Substitutions in a nanobody against a bacterial SH3 domain-containing protein

A surface that mixes positive charges, hydrophobic side chains and exposed backbone poses a chemical problem: a binder must cover the greasy parts without stranding polar groups away from water. This site, on an SH3 domain-containing protein from Thermomonosporaceae, combined strands bearing lysine, arginine, leucine and isoleucine with a histidine-bearing loop.

Target sequence: MKTLYKAAIAVMAGVMGTGTVAVPAAFADAGPAGVPVAVPAVNAYAKGLVTSHHRLAIRARPTTHSRVLGHLHPGQIVDIKCWARGQSVHGDRTWYRLGISTPEWVAGRYIRIIKGRVHHC

Starting nanobody: QLQLVESGGGLVQPGGSLRLSCEASGSTDGIIVNAWYRQAPGKQRELVAWILSDDDTFYADSVKGRFTISRDNAKNTVYLQMNSLRPEDTAIYYCAALVDVDDDVERHWGKGTPVTVSS

In silico complex, binder last:
Amino acid sequence: MKTLYKAAIAVMAGVMGTGTVAVPAAFADAGPAGVPVAVPAVNAYAKGLVTSHHRLAIRARPTTHSRVLGHLHPGQIVDIKCWARGQSVHGDRTWYRLGISTPEWVAGRYIRIIKGRVHHC
Amino acid sequence: QLQLVESGGGLVQPGGSLRLSCEASGSTDGIIVNAWYRQAPGKQRELVAWILSDDDTFYADSVKGRFTISRDNAKNTVYLQMNSLRPEDTAIYYCAALVDVDDDVERHWGKGTPVTVSS
């Protein structure tokens, strides 16, 4: 099981007014107690479970009128970067942006967030 | 190490019932979703039902109203009650668990239990 040890990988130094000499990051890894560590958040996107009954279209924009870029399958787990309002799909205007560098969107009606929190884009 | 063992499959006539069980053992603390999938011959594995840790449930349209997923946390066991079985329900049924790990969610599978619905 991959537990919390990854959360300690990226330790940032607080260098206000001390140049490069204040590197609490190295001391945090060596175990300096009580040093606040501005770890870059372990930027785990939220996890979505695909709840559609059939394959779910991945769209270029948050609308069913944009180009289909691919498909997700029922029960698939996907990374969710953020949400935005888009075209209503069966009464739900929520669209999720997938957690990849290019903008790819899925209708939020067919996604259940099972881990993490999703912020507004 | 998480292990999932299905039981309760077999041969049944149309209209009959079966109850599948999935017992989890080992590292069960991280399970956030329990699910049943099935795979009919020559077809892709498909989601049948899932149950979340808050007891929210989902059913594929083809089984809704006939199948019921439930869980007994004291026994680390998930059930699929299958009623009004039809020949198209014939498949190997797989228990699955989605496990919360560090930065990800891992899917673990049982070995499957065959169900045959035939007159």
């Amino acid at each position: 099981m991959k537990t919390l040890y990854k959360a300690a990988i990226a330790v940032m130094a607080g260098v206000m007014g001390t140049g490069t000499v204040a590197v609490p990051a190295a001391f945090a890894d060596a175990g300096p107690a009580g040093v606040p560590v501005a770890v870059p958040a372990v930027n785990a996107y939220a996890k979505g479970l695909v709840t559609s009954h059939h394959r779910l279209a991945i769209r270029a924009r948050p609308t069913t009128h944009s180009r289909v870029l691919g498909h997700l399958h029922p029960g698939q787990i996907v990374d969710i970067k953020c949400w935005a309002r888009g075209q209503s799909v069966h009464g739900d205007r929520t669209w999720y942006r997938l957690g990849i560098s290019t903008p790819e969107w899925v209708a939020g009606r067919y996604i259940r967030i099972i881990k993490g929190r999703v912020h507004h884009c | 190490q998480l292990q999932l063992v299905e039981s309760g499959g077999g041969l049944v006539q149309p209209g009959g019932s079966l109850r599948l069980s999935c017992e989890a053992s080992g590292s069960t603390d991280g399970i956030i979703v329990n699910a049943w999938y099935r795979q009919a011959p020559g077809k892709q594995r498909e989601l049948v039902a899932w149950i979340l840790s808050d007891d929210d449930t989902f059913y594929a349209d083809s089984v809704k109203g006939r199948f019921t997923i439930s869980r007994d946390n004291a026994k680390n066991t998930v059930y699929l009650q299958m009623n009004s079985l039809r020949p198209e329900d014939t498949a190997i049924y797989y228990c699955a668990a989605l496990v919360d790990v560090d930065d990800d969610v891992e899917r673990h599978w049982g070995k499957g239990t065959p169900v045959t619905v035939s007159s």

All structures and binding outcomes here were predicted by a model rather than measured. Numbering ran sequentially along each chain, without an antibody scheme. Each nanobody variant was compared with the parent sequence, meaning the best design so far, and only improvements were carried forward.

1. Asp56→Ser in CDR2 was paired with Asp103→Asn in CDR3. Asp56 had packed against target Arg112 in a salt bridge, while Asp103 only grazed the target. Set against the parent sequence, the variant was predicted to be a roughly equivalent binder. Ser56 hydrogen-bonded to Arg112 and Asn103 rested on target Ala44, perhaps offsetting the lost salt bridge.

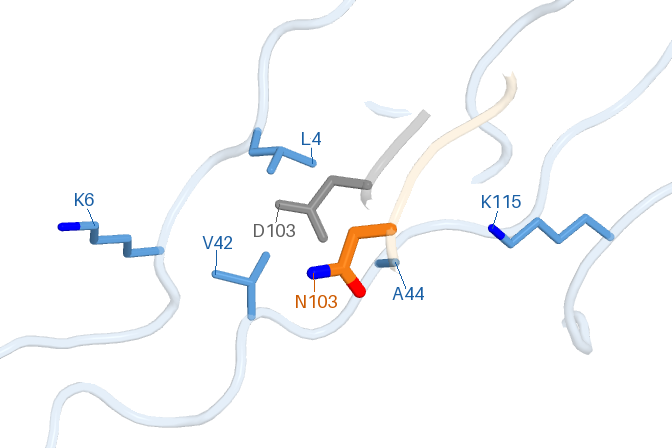
Asp103→Asn, with the old side chain gray, the new one orange, and target residues including Lys6, Ala44 and Lys115 blue. Throughout, dashed lines are the polar contacts of just the one model drawn; the discussion ignores those that don't recur across predictions.

2. Val101→Thr and Asp102→Gly changed two CDR3 residues that made backbone hydrogen bonds to target Lys115. The variant was predicted to bind tighter and became the parent sequence. Gly102 kept its bond, whereas Thr101 had no lasting contact. The nanobody shifted, bringing its Ile32 onto target Ile114 and its Tyr59 into a backbone hydrogen bond with target His53, while Asp56 lost its packing. Glycine's flexibility may have allowed this resettling.

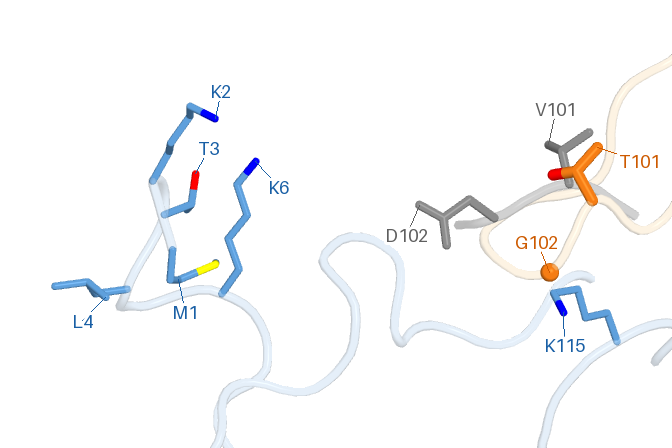
Val101→Thr and Asp102→Gly, with target residues including Lys6 and Lys115.

3. Asp56→Gly and Asp100→Lys replaced the salt-bridge partners of target Arg112 and Lys115. Relative to the parent sequence, they made the predicted interaction far weaker. No reliable binding geometry emerged. Removing two acids and adding a positive charge beside a basic surface probably traded attraction for repulsion.

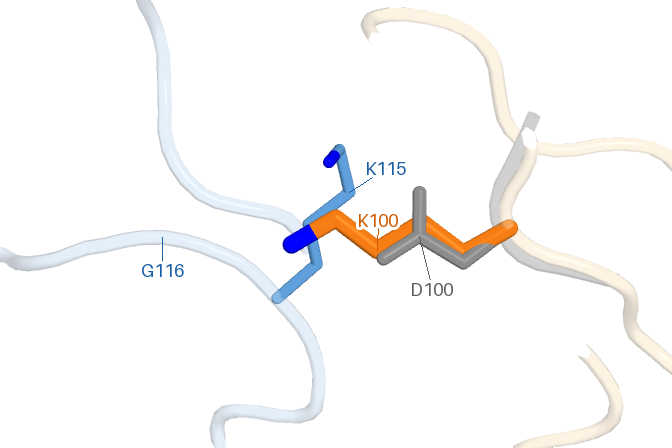
Asp100→Lys, with target Lys115 and Gly116.

4. Val33→Gln in CDR1 accompanied Arg107→Asp in CDR3. Val33 had brushed target Leu49 and Ile114, and Arg107 had hydrogen-bonded to the backbone of target Gly75. In predicted binding, a large advantage went to the parent sequence. The variant could not be placed with confidence. Aspartate cannot donate arginine's hydrogen bond, and glutamine may have suited its hydrophobic neighbors poorly.

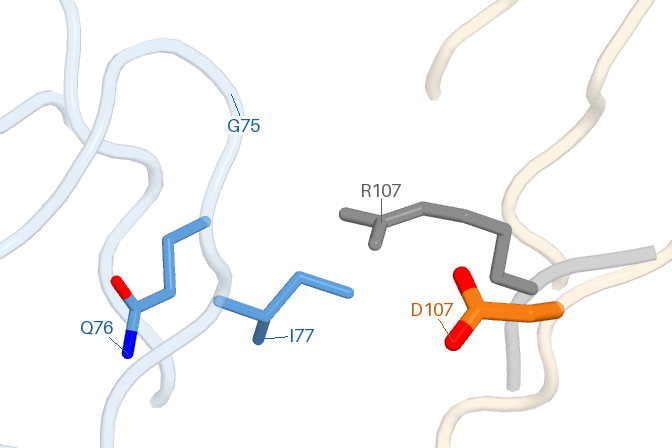
Arg107→Asp, with target Gly75, Gln76 and Ile77.

5. Leu98→Ile and Arg107→Gly altered CDR3 residues that touched target Ile77 and Gly75, respectively. Set against the parent sequence, this was a weaker predicted binder, with no dependable pose. Losing arginine's hydrogen bond was one plausible cost, and isoleucine's branching close to the backbone was another.

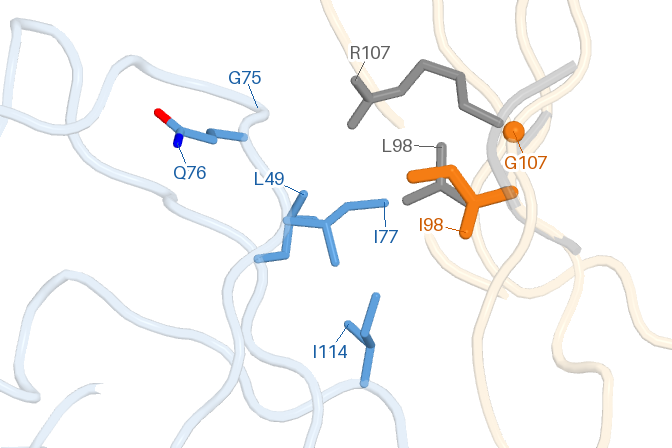
Leu98→Ile and Arg107→Gly, with target residues including Leu49, Gly75 and Ile77.

6. Gly102→Tyr and Val105→Tyr put two rings into CDR3. Gly102 had made a backbone hydrogen bond to target Lys115, and Val105 had nestled against target Lys47, Ile77 and Lys115. The variant was predicted to bind far more weakly. Its placement was uncertain, but the bulky rings may have crowded the loop.

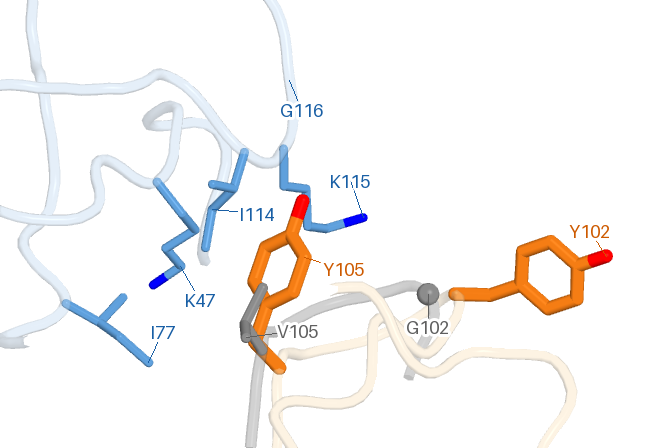
Gly102→Tyr and Val105→Tyr, with target residues including Lys47, Ile77 and Lys115.

7. Asp54→Gln and Arg107→His changed a CDR2 salt-bridge partner of target Arg112 and the hydrogen-bond donor to target Gly75. Together they made the computed interaction weaker, leaving no trustworthy pose. Glutamine lacks the negative charge and histidine lacks arginine's reach, so either could have been responsible.

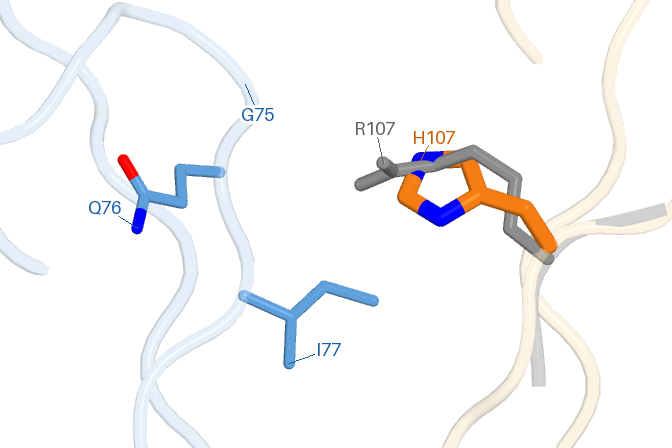
Arg107→His, with target Gly75, Gln76 and Ile77.

8. Phe58→Ile came with Asp100→Leu. Phe58 had lain against target Thr51, Ser52 and His53, while Asp100 paired with target Lys115. The predicted advantage lay with the parent sequence. The variant's geometry was unresolved, but leucine cannot balance a lysine's charge, which may have contributed.

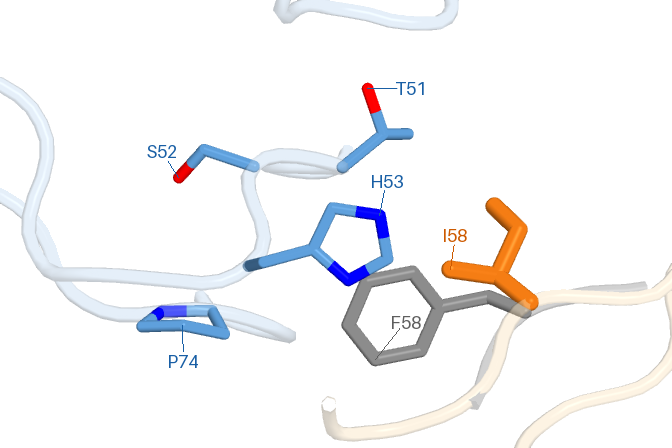
Phe58→Ile, with target Thr51, Ser52, His53 and Pro74.

9. Ser53→Asn changed a CDR2 residue without a stable contact, and Leu98→Tyr changed one resting on target Ile77. The variant was a stronger predicted binder and became the parent sequence. Tyr98 kept that contact, reached target Leu49 and Gly75, and hydrogen-bonded to the Gly75 backbone. Asn53 stayed unengaged, and nanobody Tyr59 lost its bond to target His53. Tyrosine, offering both a flat ring and a hydroxyl, seemed the likelier contributor.

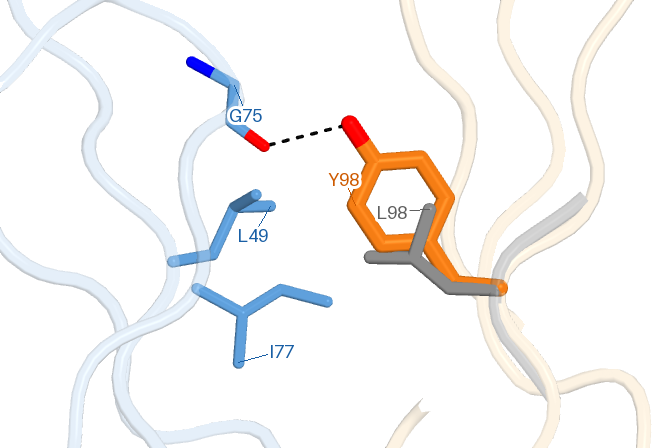
Leu98→Tyr, with target Leu49, Gly75 and Ile77.

10. Asp56→Ser and Tyr98→Leu revisited the salt bridge to target Arg112 and the contacts around target Gly75. The variant was predicted to bind more weakly than the parent sequence. In a shifted pose, Ser56 scarcely reached Arg112, and Leu98 touched only target Ile77, as nanobody Arg107 now also did. Since Ser56 had been tolerated in the first variant, the result suggested that tyrosine suited position 98 better than leucine.

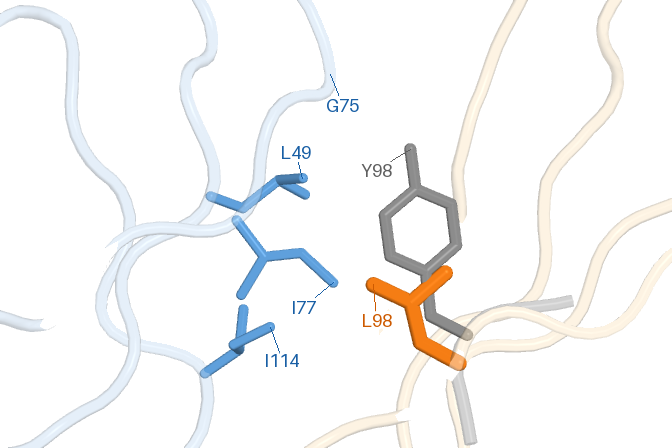
Tyr98→Leu, with target Leu49, Gly75, Ile77 and Ile114.

11. Ile32→Leu and Asp54→Glu were conservative changes to residues contacting target Ile114 and Arg112, respectively. They made the predicted interaction neither clearly stronger nor weaker. Leu32 only skimmed target Ile114 and Lys115, and Glu54 held no persistent contact. That particular salt bridge therefore seemed dispensable, at least with the negative charge retained.

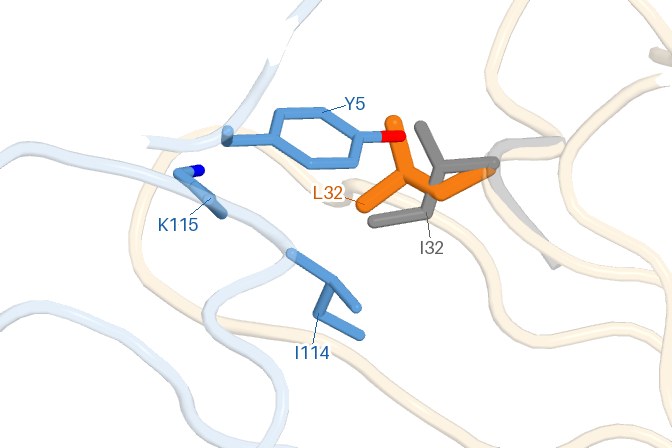
Ile32→Leu, with target Tyr5, Ile114 and Lys115.

12. Ile32→Leu returned alongside Phe58→Gly; the old residues had leaned on target Ile114 and His53, respectively. The predicted advantage went to the variant, which became the parent sequence. Leu32 packed against Ile114, and Gly58 made no regular contact. Nanobody Val33 gained target Leu49 as nanobody Trp50 lost it, Val105 reached target Ile114, and Tyr59 regained its bond to target His53. Removing the ring may have let the nanobody settle differently, though neither substitution was tested alone.

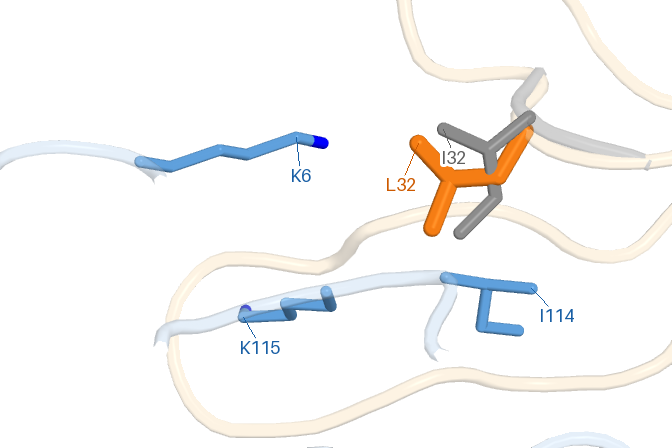
Ile32→Leu, with target Lys6, Ile114 and Lys115.

13. Val105→Gly and Arg107→Ala shortened two CDR3 side chains. Val105 had touched target Lys47, Ile77, Ile114 and Lys115, while Arg107 bonded to target Gly75. Set against the parent sequence, the variant was a weaker predicted binder. Both positions largely disengaged and the pose moved. Nanobody Tyr37 and Leu47 picked up Gly75, apparently too little to compensate.

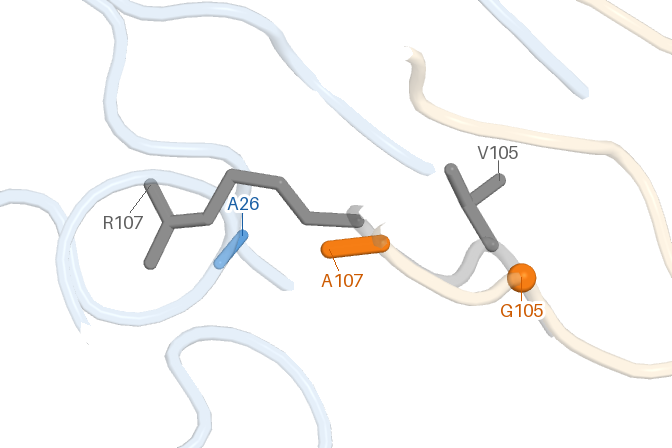
Val105→Gly and Arg107→Ala, with target Ala26.

14. Val33→Ile was combined with Asp54→Tyr. Val33 had spanned target Leu49 and Ile114, and Asp54 had paired with target Arg112. The variant was expected to bind less tightly. Ile33 retained only Ile114, and Tyr54 found no steady partner. Narrower packing or the lost charge, which glutamate had preserved, could have explained the decline.

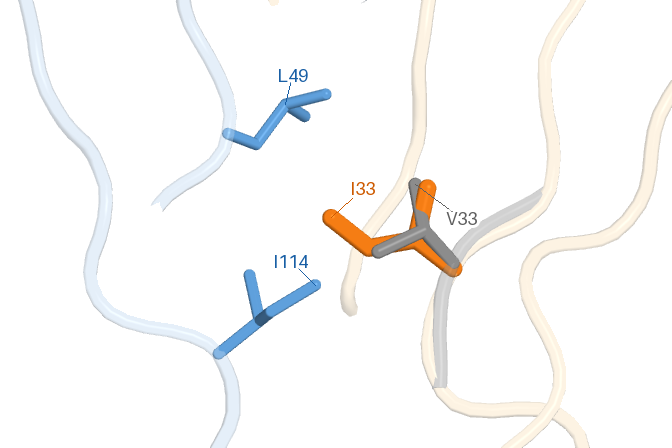
Val33→Ile, with target Leu49 and Ile114.

15. Trp50→Val in CDR2 and Tyr98→Arg replaced two aromatic residues. Trp50 had rested on target Thr51, and Tyr98 had engaged target Leu49, Ile77 and Gly75. The pair made the predicted interaction far weaker, and no credible pose remained. A positive charge facing a hydrophobic patch on an already basic surface was a plausible cause.

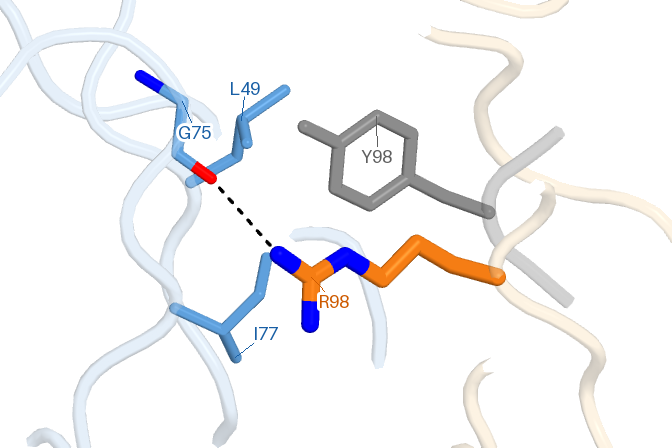
Tyr98→Arg, with target Leu49, Gly75 and Ile77.

16. Trp50→Asn and Tyr98→Ser replaced the same residues, starting from the same contacts. Predicted binding was roughly a tie, so the parent sequence stayed. Both new side chains only grazed the target. Nanobody Leu52 gained target Leu49, but Val33 and Tyr59 lost contacts, and nanobody Asp104 approached the like-charged target Asp79. These contacts did not explain the tie, which suggested that the preceding variant suffered more from its new residues than from losing the rings.

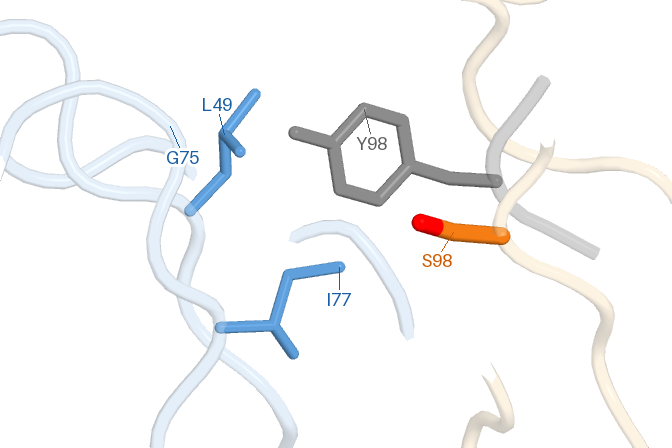
Tyr98→Ser, with target Leu49, Gly75 and Ile77.

17. Leu52→Arg and Tyr59→Thr altered CDR2, where Leu52 had packed against target Arg112 and Tyr59 had made a backbone hydrogen bond to target His53. Set against the parent sequence, the variant was a weaker predicted binder. Arg52 bonded to the backbone of target Ile113 and touched target Ile114, but sat close to Arg112, while Thr59 hardly reached His53. Charge repulsion and lost contacts probably outweighed the gains.

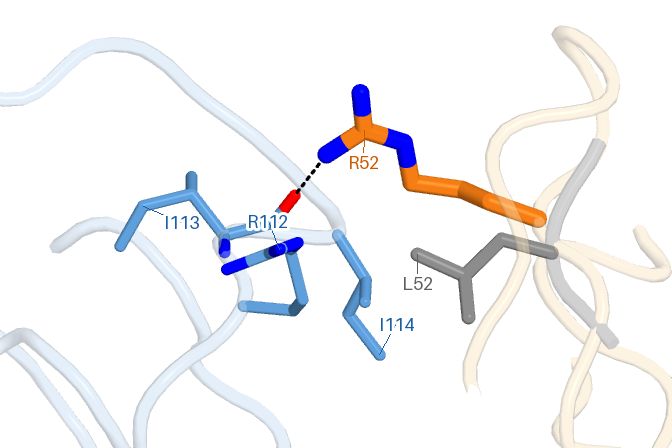
Leu52→Arg, with target Arg112, Ile113 and Ile114.

The best design was variant 12, carrying Ile32→Leu, Ser53→Asn, Phe58→Gly, Leu98→Tyr, Val101→Thr and Asp102→Gly. It was predicted to bind far better than the starting nanobody, with moderate confidence in the modelled interface.

Final sequence: QLQLVESGGGLVQPGGSLRLSCEASGSTDGILVNAWYRQAPGKQRELVAWILNDDDTGYADSVKGRFTISRDNAKNTVYLQMNSLRPEDTAIYYCAAYVDTGDDVERHWGKGTPVTVSS

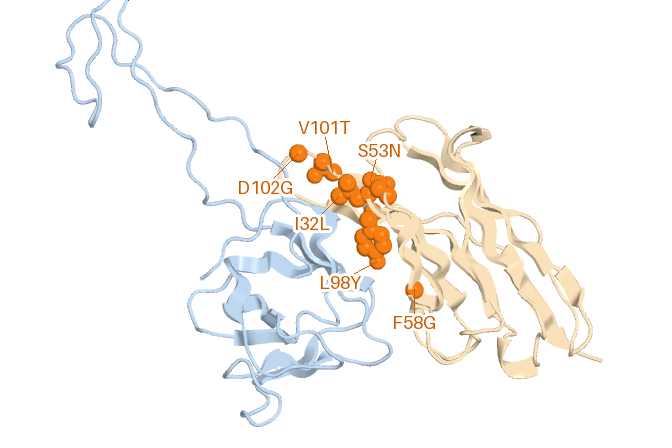
The final complex, with the target pale blue, the nanobody pale orange and side chains that differ from the start as orange spheres.

Overall, the predictions favored a binder that met this target's positive charges with acids: Asp54 and Asp56 at target Arg112, Asp100 at target Lys115, and Asp104 at target Lys47. They favored modest hydrophobic side chains, Leu32, Val33 and Val105, over the target patch of Leu49, Ile77 and Ile114. Hydrogen-bond donors Tyr98 and Arg107 addressed the backbone of target Gly75, while Tyr59 and framework Asp61 held target His53. Glycines at binder positions 58 and 102 accompanied gains, and the rings at 50 and 98 were replaceable in one combination.

The predictions argued against positive charge at binder positions 52, 98 or 100, against bulky rings at 102 and 105 together, and against giving up Asp100, Val105 or Arg107. Because every variant carried two substitutions, each preference remained an inference, best supported where different pairings agreed.